The binder covers a groove-like stretch of FliJ, a flagellar protein from Spirochaetales, where two helices and a nearby loop display many basic side chains around a few nonpolar ones. The structures are computer models, and the outcomes rest on computed predictions about the interface, not on measured affinities.

Target sequence: MKRFRFNLEKLLELRRFAEEEAERELARAIGELSELERRLASLAEERVQVARERFSHPHSVAELRHLELYLLRLDQQKEKLLEAMAIASQNVERARQNYLEASRDKRVVEKLKEKKHSQYRKELFKEETRLLDDLGGRKRPLLSDAPEERSL
Starting binder sequence: MSRRERLIAEGRRMEKDFIRKAKKVGDEDELLDLFIDLLNDFADVVDEIEDDDDDDDDDDDDEDLELLIAALYDAFFEALRENLKRLRQ

In silico complex, binder last:
Amino acid sequence: MKRFRFNLEKLLELRRFAEEEAERELARAIGELSELERRLASLAEERVQVARERFSHPHSVAELRHLELYLLRLDQQKEKLLEAMAIASQNVERARQNYLEASRDKRVVEKLKEKKHSQYRKELFKEETRLLDDLGGRKRPLLSDAPEERSL
Amino acid sequence: MSRRERLIAEGRRMEKDFIRKAKKVGDEDELLDLFIDLLNDFADVVDEIEDDDDDDDDDDDDEDLELLIAALYDAFFEALRENLKRLRQ
């Protein structure tokens, strides 16, 4: 009777590693999108502050020009942030699909390991039952339902 | 025939059998079960080839054989991915 061997242990390790790499890539992509979201929120807050400054007191012509130029810069930064966020969102989705794929591959190999282990235990049980039957010839007593002669 | 050539021939045969059966399967769970059977059967083939005391002497390398086996498994996973895409369309 052969010992249980999972000859796919290296394959399982490789699938675990691939899943971990995909998880790290997903986390990195999410972190990049989250940073862009924080920068957009900060930009929106800054735009509100500029609007409050503009109407809080009278300003010289030079001051109004500075405020308008700063608002233009904020609007240009907003446009660039929105473009970057679209790309980062696509990267998150791609990384998510890669992670789901790697996780499925790992789970498939885990299920194979479970299947081979279950087959091994069934063969071991059958061999023990044959050996006990050959040696003793006893049968389970049906009338009593007593379990004392057997264990599961 | 060398152990490399036997592995390649068996791996390709098993992959083709999987693809043929996979085209008739309409459920992802059933496809994954079929794929697990492929992996299980191929693992048995690998064990059989490694256990053969073949005097041809493929002495080149256990390392090269391991790389070939890994490449064949990668091909199997690629075939699974292609058939999963088909089911999701």

On the target, the covered surface comprises Lys10 to Arg15 on one helix, Glu101 to Gln119 on the other, and the loop residues Arg5, Asn7 and Leu8. Two binder helices meet it. On helix 2, Phe35, Ile36 and Leu39 pack on target Val108, Lys111 and Leu112, while Asp37 and Asp44 form salt bridges with target Lys115 and Lys116. On helix 3, Tyr73 and Phe77 cover target Leu11, Arg15, Asp105 and Val109, and Asp74 pairs with target Arg15.

Each candidate below was compared with the running best, which changed only when a candidate surpassed it.

### A43V + F77I

Binder Ala43, on helix 2, made only marginal contact with target Asn7, Leu8 and Lys116. Phe77, on helix 3, packed on target Arg15, Asp105 and Val109. Together the mutations were predicted to impair binding strongly, and the starting design remained the running best. The model no longer placed the binder reliably, so no new contacts can be read. Isoleucine may fill the space of the flat phenylalanine ring poorly, but the two mutations were not separated.

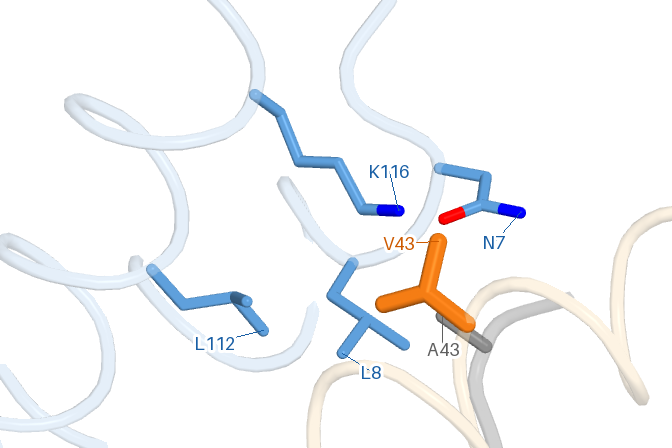
A43V, with the old side chain in gray, the new one in orange and target residues Asn7, Leu8, Leu112 and Lys116 in blue. The close-ups each come from a single predicted structure, whose polar contacts are dashed; the discussion ignores those that don't recur across predictions.

### A43T + Y73H + F77L

The same two positions were mutated again, along with Tyr73, which packed on target Leu11. Binding was predicted to stay about the same, so the running best was kept. Thr43 gained hydrogen bonds to target Asn7, through its backbone, and to Lys116. His73 still packed on Leu11, while Leu77 kept Arg15 and Asp105 but lost Val109. The new polar contacts may have offset the smaller nonpolar surface at 77.

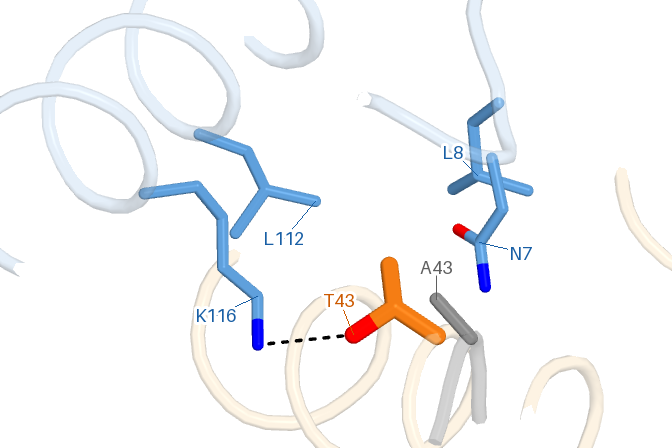
A43T beside target residues Asn7, Leu8, Leu112 and Lys116.

### F77W + L80Q

This candidate enlarged the aromatic side chain at 77 and made position 80 polar; Leu80 had only grazed target Arg104 and Asp105. A strong impairment of binding was predicted, leaving the running best in place. The binder had no dependable placement. Tryptophan may be too bulky for the space that phenylalanine filled, though L80Q could also have contributed.

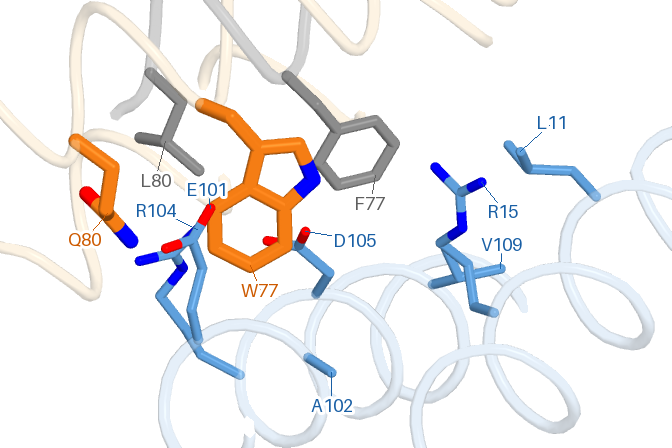
F77W and L80Q laid onto the earlier design's pose, near target residues Arg15, Arg104, Asp105 and Val109.

### D37E + N40K + Y73F

Asp37 formed a salt bridge with target Lys115, Asn40 packed on Leu112 and hydrogen-bonded to Lys116, and Tyr73 packed on Leu11. The candidate was predicted to impair binding strongly and was not carried forward. Glu37 kept its salt bridge and Phe73 its packing, but Lys40 retained only faint contact with Leu112, Lys115 and Gln119. A positive charge beside two target lysines probably caused repulsion.

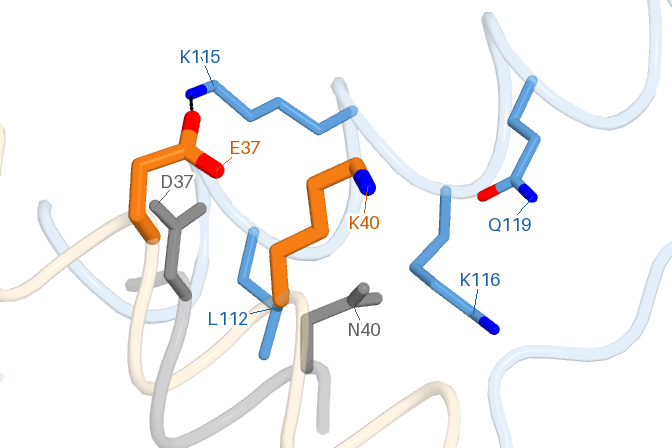
N40K and D37E near target residues Leu112, Lys115, Lys116 and Gln119.

### D37E + E66V + R81N

Here D37E returned with two mutations on helix 3. Glu66 formed a salt bridge with target Lys10, and Arg81 paired with target Glu101 and Asp105 while lying close to the like-charged Arg104. Binding was again predicted to be strongly impaired, and the running best stood. With no reliable pose, the new contacts are unknown. Asparagine is shorter than arginine and uncharged, so it may have held the two target acids less well.

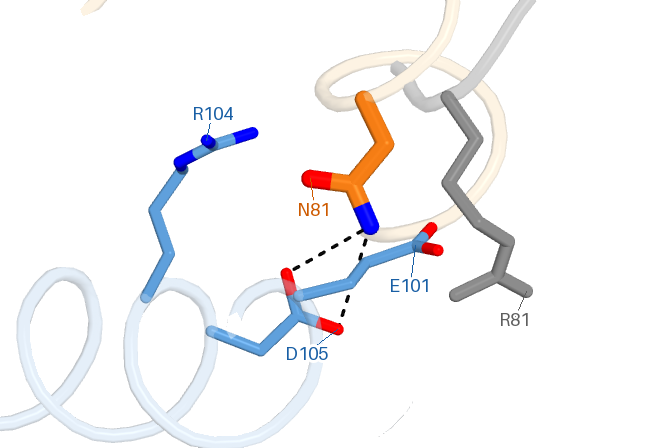
R81N near target residues Glu101, Arg104 and Asp105.

### I36T + D47S + L80E

Ile36 packed on target Lys111 and Leu112, whereas Asp47 and Leu80 had only slight contacts, with Asn7 and with Arg104 and Asp105 respectively. The combination was predicted to impair binding, so the running best did not change. Thr36 and Ser47 had no steady target contact. Glu80 formed a salt bridge with Arg104 but sat near the like-charged Asp105. Threonine's smaller, more polar side chain probably suited the nonpolar patch less well.

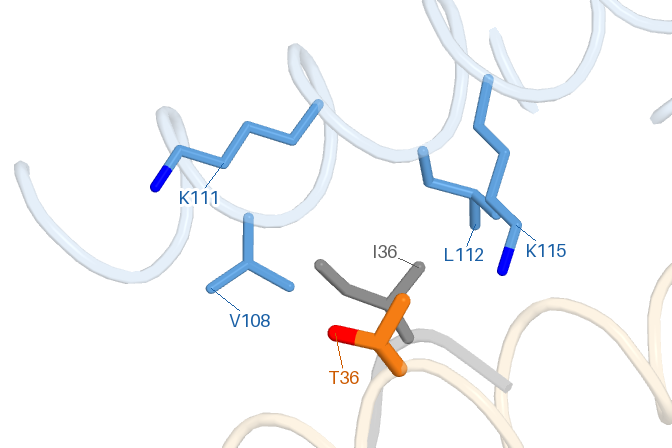
I36T near target residues Val108, Lys111, Leu112 and Lys115.

### I36V + L84V

Both mutations trimmed nonpolar side chains: Ile36 on target Lys111 and Leu112, and Leu84 on target Arg104. Predicted binding was essentially unchanged, and the running best was retained. Val36 packed on Val108 as well as Lys111 and Leu112, and Val84 stayed on Arg104. Both positions remained nonpolar, which probably explains why the slightly smaller side chains cost little.

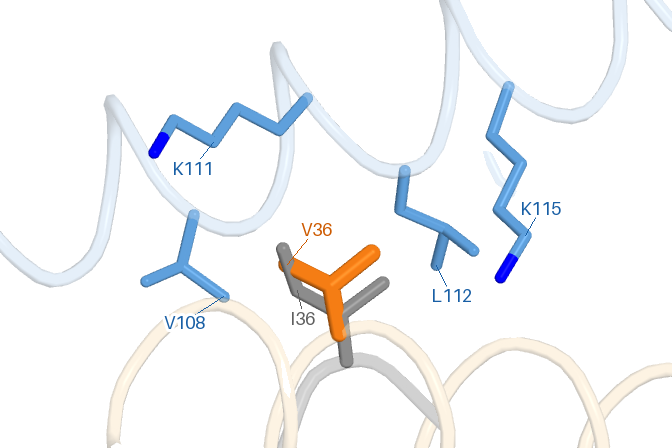
I36V near target residues Val108, Lys111, Leu112 and Lys115.

### Y73L + L80E + R81E

This candidate replaced Tyr73 on target Leu11, Leu80 at the edge of Arg104 and Asp105, and Arg81, which paired with Glu101 and Asp105. It was predicted to impair binding severely, and the running best was unchanged. No trustworthy pose remained. The likeliest reason is charge: R81E sets an acid against two target acids, though the other mutations may have added to the loss.

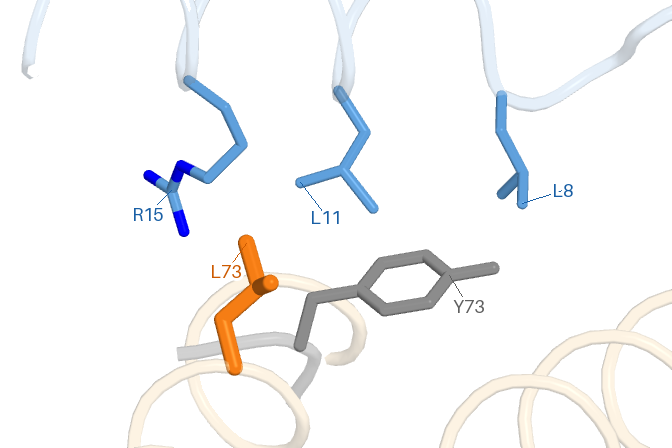
Y73L laid onto the earlier design's pose, near target residues Leu8, Leu11 and Arg15.

### A43S + R81H

Ala43 still had only marginal contacts, and Arg81 still combined its salt bridges with a like charge near target Arg104. This pair was predicted to improve binding and became the running best. Ser43 hydrogen-bonded to target Lys116, while His81 packed on Glu101 and Asp105 and hydrogen-bonded to Asp105. Histidine may keep useful contact with the acids while easing the repulsion from Arg104, but the two contributions cannot be divided.

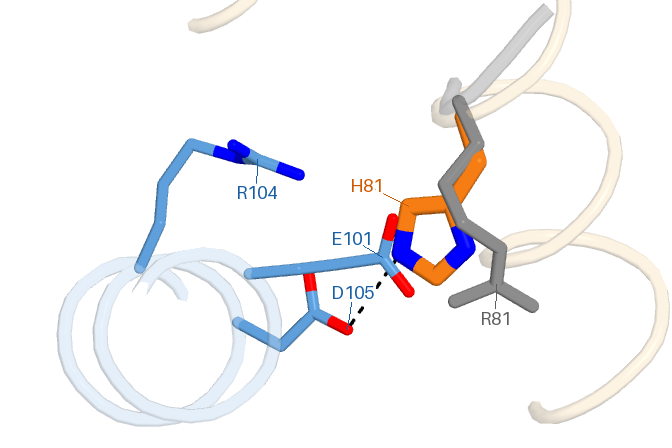
R81H near target residues Glu101, Arg104 and Asp105.

### L39N + D44Y + D47N

In the new running best, Leu39 packed on target Leu112, Asp44 formed a salt bridge with Lys116, and Asp47 one with Arg5. Replacing all three was predicted to impair binding strongly, so the running best held. The binder took a different pose, in which Asn39 brushed Phe6 and Lys116 and the other two new residues had no steady contact. Losing two negative charges opposite basic target residues is a plausible cause.

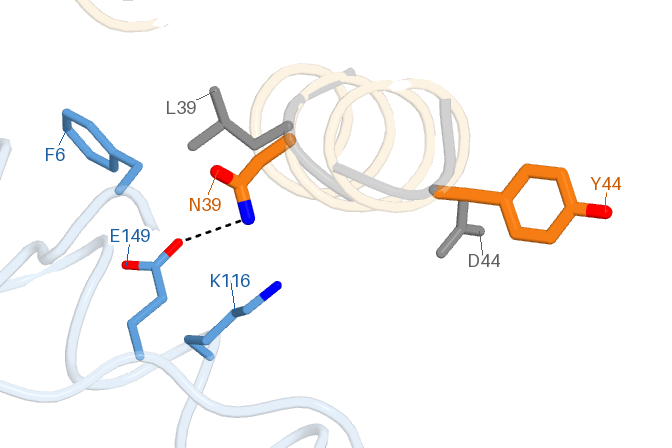
L39N and D44Y, with the old binder laid onto the new pose, near target residues Phe6, Lys116 and Glu149.

### N40F + E66N

Asn40 packed on target Leu112 and Lys115 and hydrogen-bonded to Lys116; Glu66 now made only slight contact with Lys10. The prediction showed no clear change in binding, and neither mutation was kept. Phe40 packed on Leu112, Lys115, Lys116 and Gln119, while Asn66 touched nothing steadily. Wider packing by the larger ring may have balanced the lost hydrogen bond.

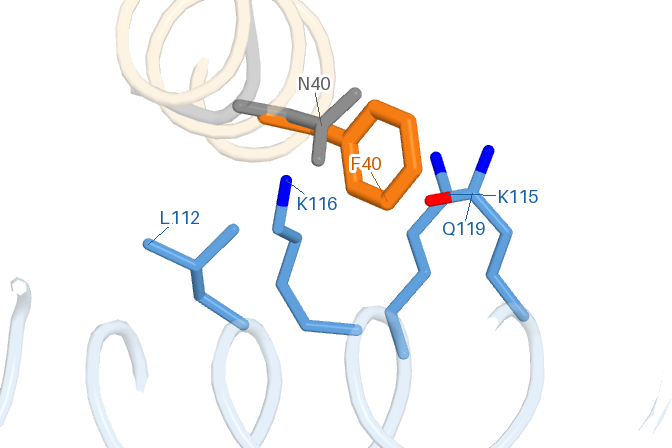
N40F near target residues Leu112, Lys115, Lys116 and Gln119.

### L32F + A70R + F77A

Leu32 packed on target Arg104, Ala70 lay at the margin of Leu14, and Phe77 covered Arg15, Asp105 and Val109. Binding was predicted to be strongly impaired, and the running best remained. The model gave no firm placement for the binder. Alanine is far smaller than phenylalanine and probably left much of the surface at 77 uncovered, although the other mutations were not tested apart.

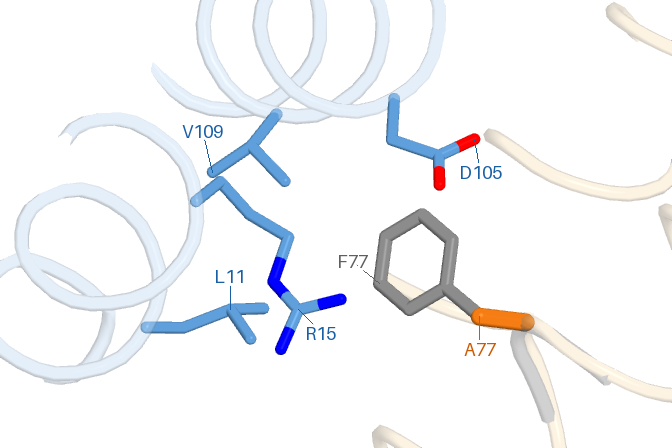
F77A laid onto the earlier design's pose, near target residues Leu11, Arg15, Asp105 and Val109.

### L32A + F35Q + S43Y

Leu32 packed on target Arg104, Phe35 on Val108, and Ser43 hydrogen-bonded to Lys116. Predicted binding was about level with the running best, which was kept. Ala32 lost its contact and Gln35 held Val108 only weakly. Tyr43, however, packed on Phe6, Asn7, Leu8 and Lys116 and hydrogen-bonded to the backbone of Arg5 and Asn7. The large aromatic residue may have compensated for the two losses.

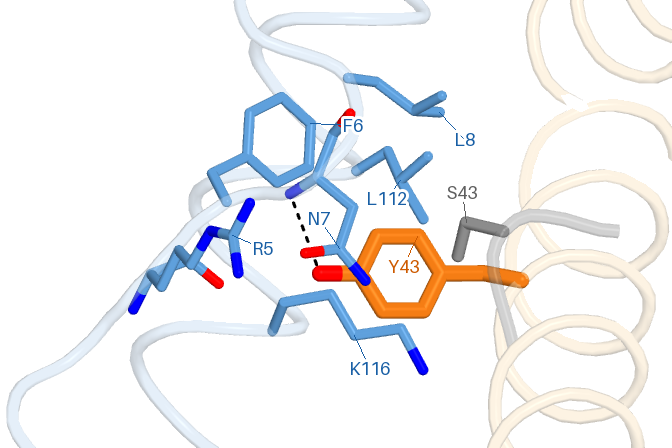
S43Y near target residues Arg5, Asn7, Leu8 and Lys116.

### A70L + Y73A + L80F

Ala70 barely reached target Leu14, Tyr73 packed on Leu11, and Leu80 skirted Asp105. The three mutations together were predicted to improve binding, and this candidate became the running best. Leu70 packed on Lys10, Leu11 and Leu14, Ala73 still met Leu11, and Phe80 packed on Arg104. Ser43 shifted its hydrogen bonding from Lys116 to Asn7, and Leu32 lost Arg104. Larger nonpolar side chains at 70 and 80 probably covered more of the target, but no single mutation can be credited.

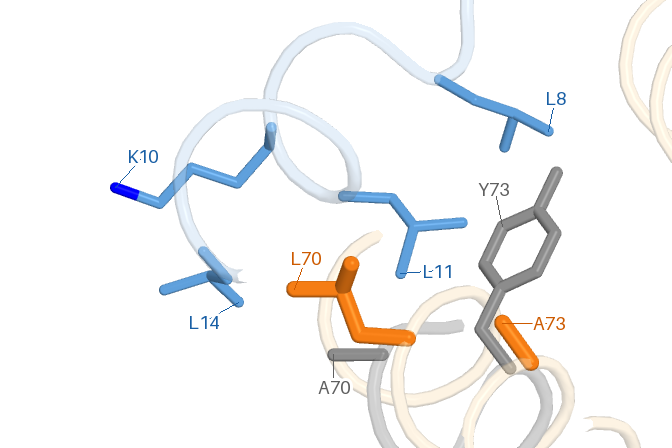
A70L and Y73A near target residues Leu8, Lys10, Leu11 and Leu14.

### A9I + V45A

Ala9, on helix 1, and Val45, on helix 2, had no steady contact with the target. Predicted binding was nearly identical, and the running best was retained. Neither Ile9 nor Ala45 gained a contact, which fits positions lying away from the interface.

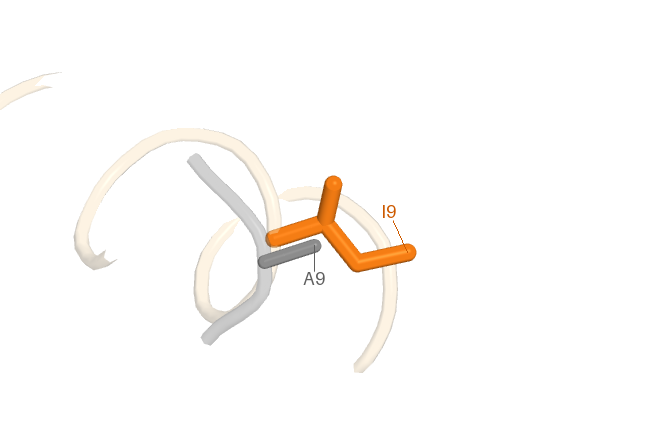
A9I, with no target residue close enough to be drawn.

### L39E + D47E

Leu39 now made only light contact with target Leu8, Val108 and Leu112, and Asp47 hydrogen-bonded to Asn7. The pair was predicted to impair binding and was not adopted. In a changed pose, Glu39 hydrogen-bonded to Asn7 and formed a salt bridge with Lys116, while Glu47 only skimmed Lys2, Arg3 and Arg5. These added contacts do not explain the decline; the lost nonpolar side chain at 39 may have mattered.

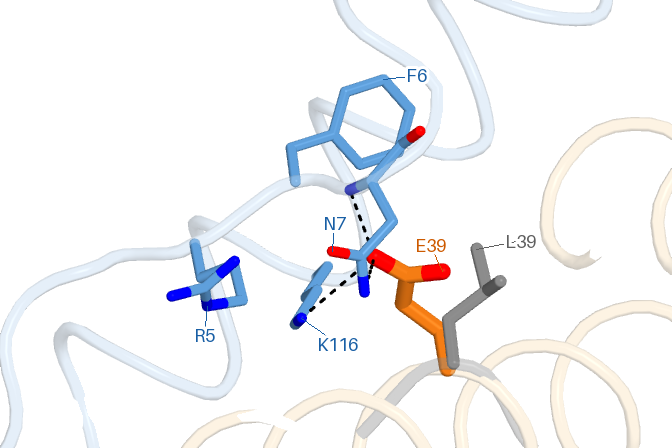
L39E, with the old binder laid onto the new pose, near target residues Arg5, Phe6, Asn7 and Lys116.

### Final design and lessons

The overall best was the candidate carrying A70L + Y73A + L80F on top of A43S + R81H. It was predicted to bind far better than the starting design.

Final binder sequence: MSRRERLIAEGRRMEKDFIRKAKKVGDEDELLDLFIDLLNDFSDVVDEIEDDDDDDDDDDDDEDLELLILALADAFFEAFHENLKRLRQ

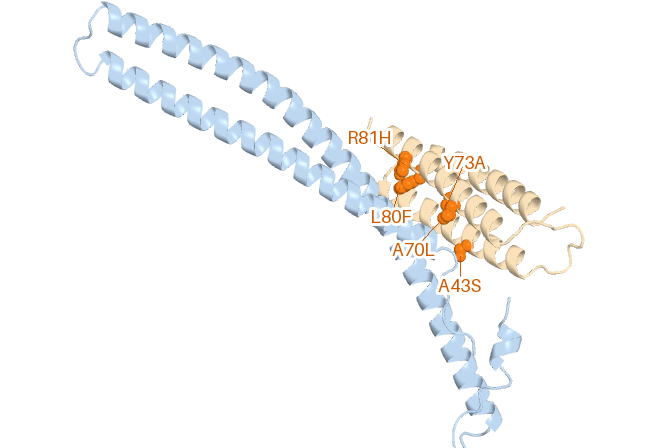
The whole final complex, with the target in pale blue, the binder in pale orange and the side chains that differ from the start as orange spheres.

The predictions favored a binder that pairs nonpolar packing with acids facing the target's basic residues. On helix 2, position 36 suited isoleucine or valine, over target Val108, Lys111 and Leu112. Asp37, Asp44, Asp47 and Glu50 faced target Lys115, Lys116, Asn7 and Arg5; candidates that replaced Asp44 or Asp47 fared worse, though always with other mutations. Position 40 accommodated asparagine or phenylalanine, whereas lysine there risked repulsion. Position 43 favored serine, with threonine and tyrosine tolerated in their combinations.

On helix 3, leucine at 70 and phenylalanine at 80 belonged to the best combination, packing on target Leu11, Leu14 and Arg104. Phenylalanine was the safest choice at 77: leucine was tolerated, but isoleucine, tryptophan and alanine all appeared in strongly impaired candidates. Alanine sufficed at 73 beside Leu70. Histidine at 81 suited target Glu101 and Asp105, where a glutamate should be avoided. Because every candidate combined mutations, these preferences remain inferences about positions, not isolated effects.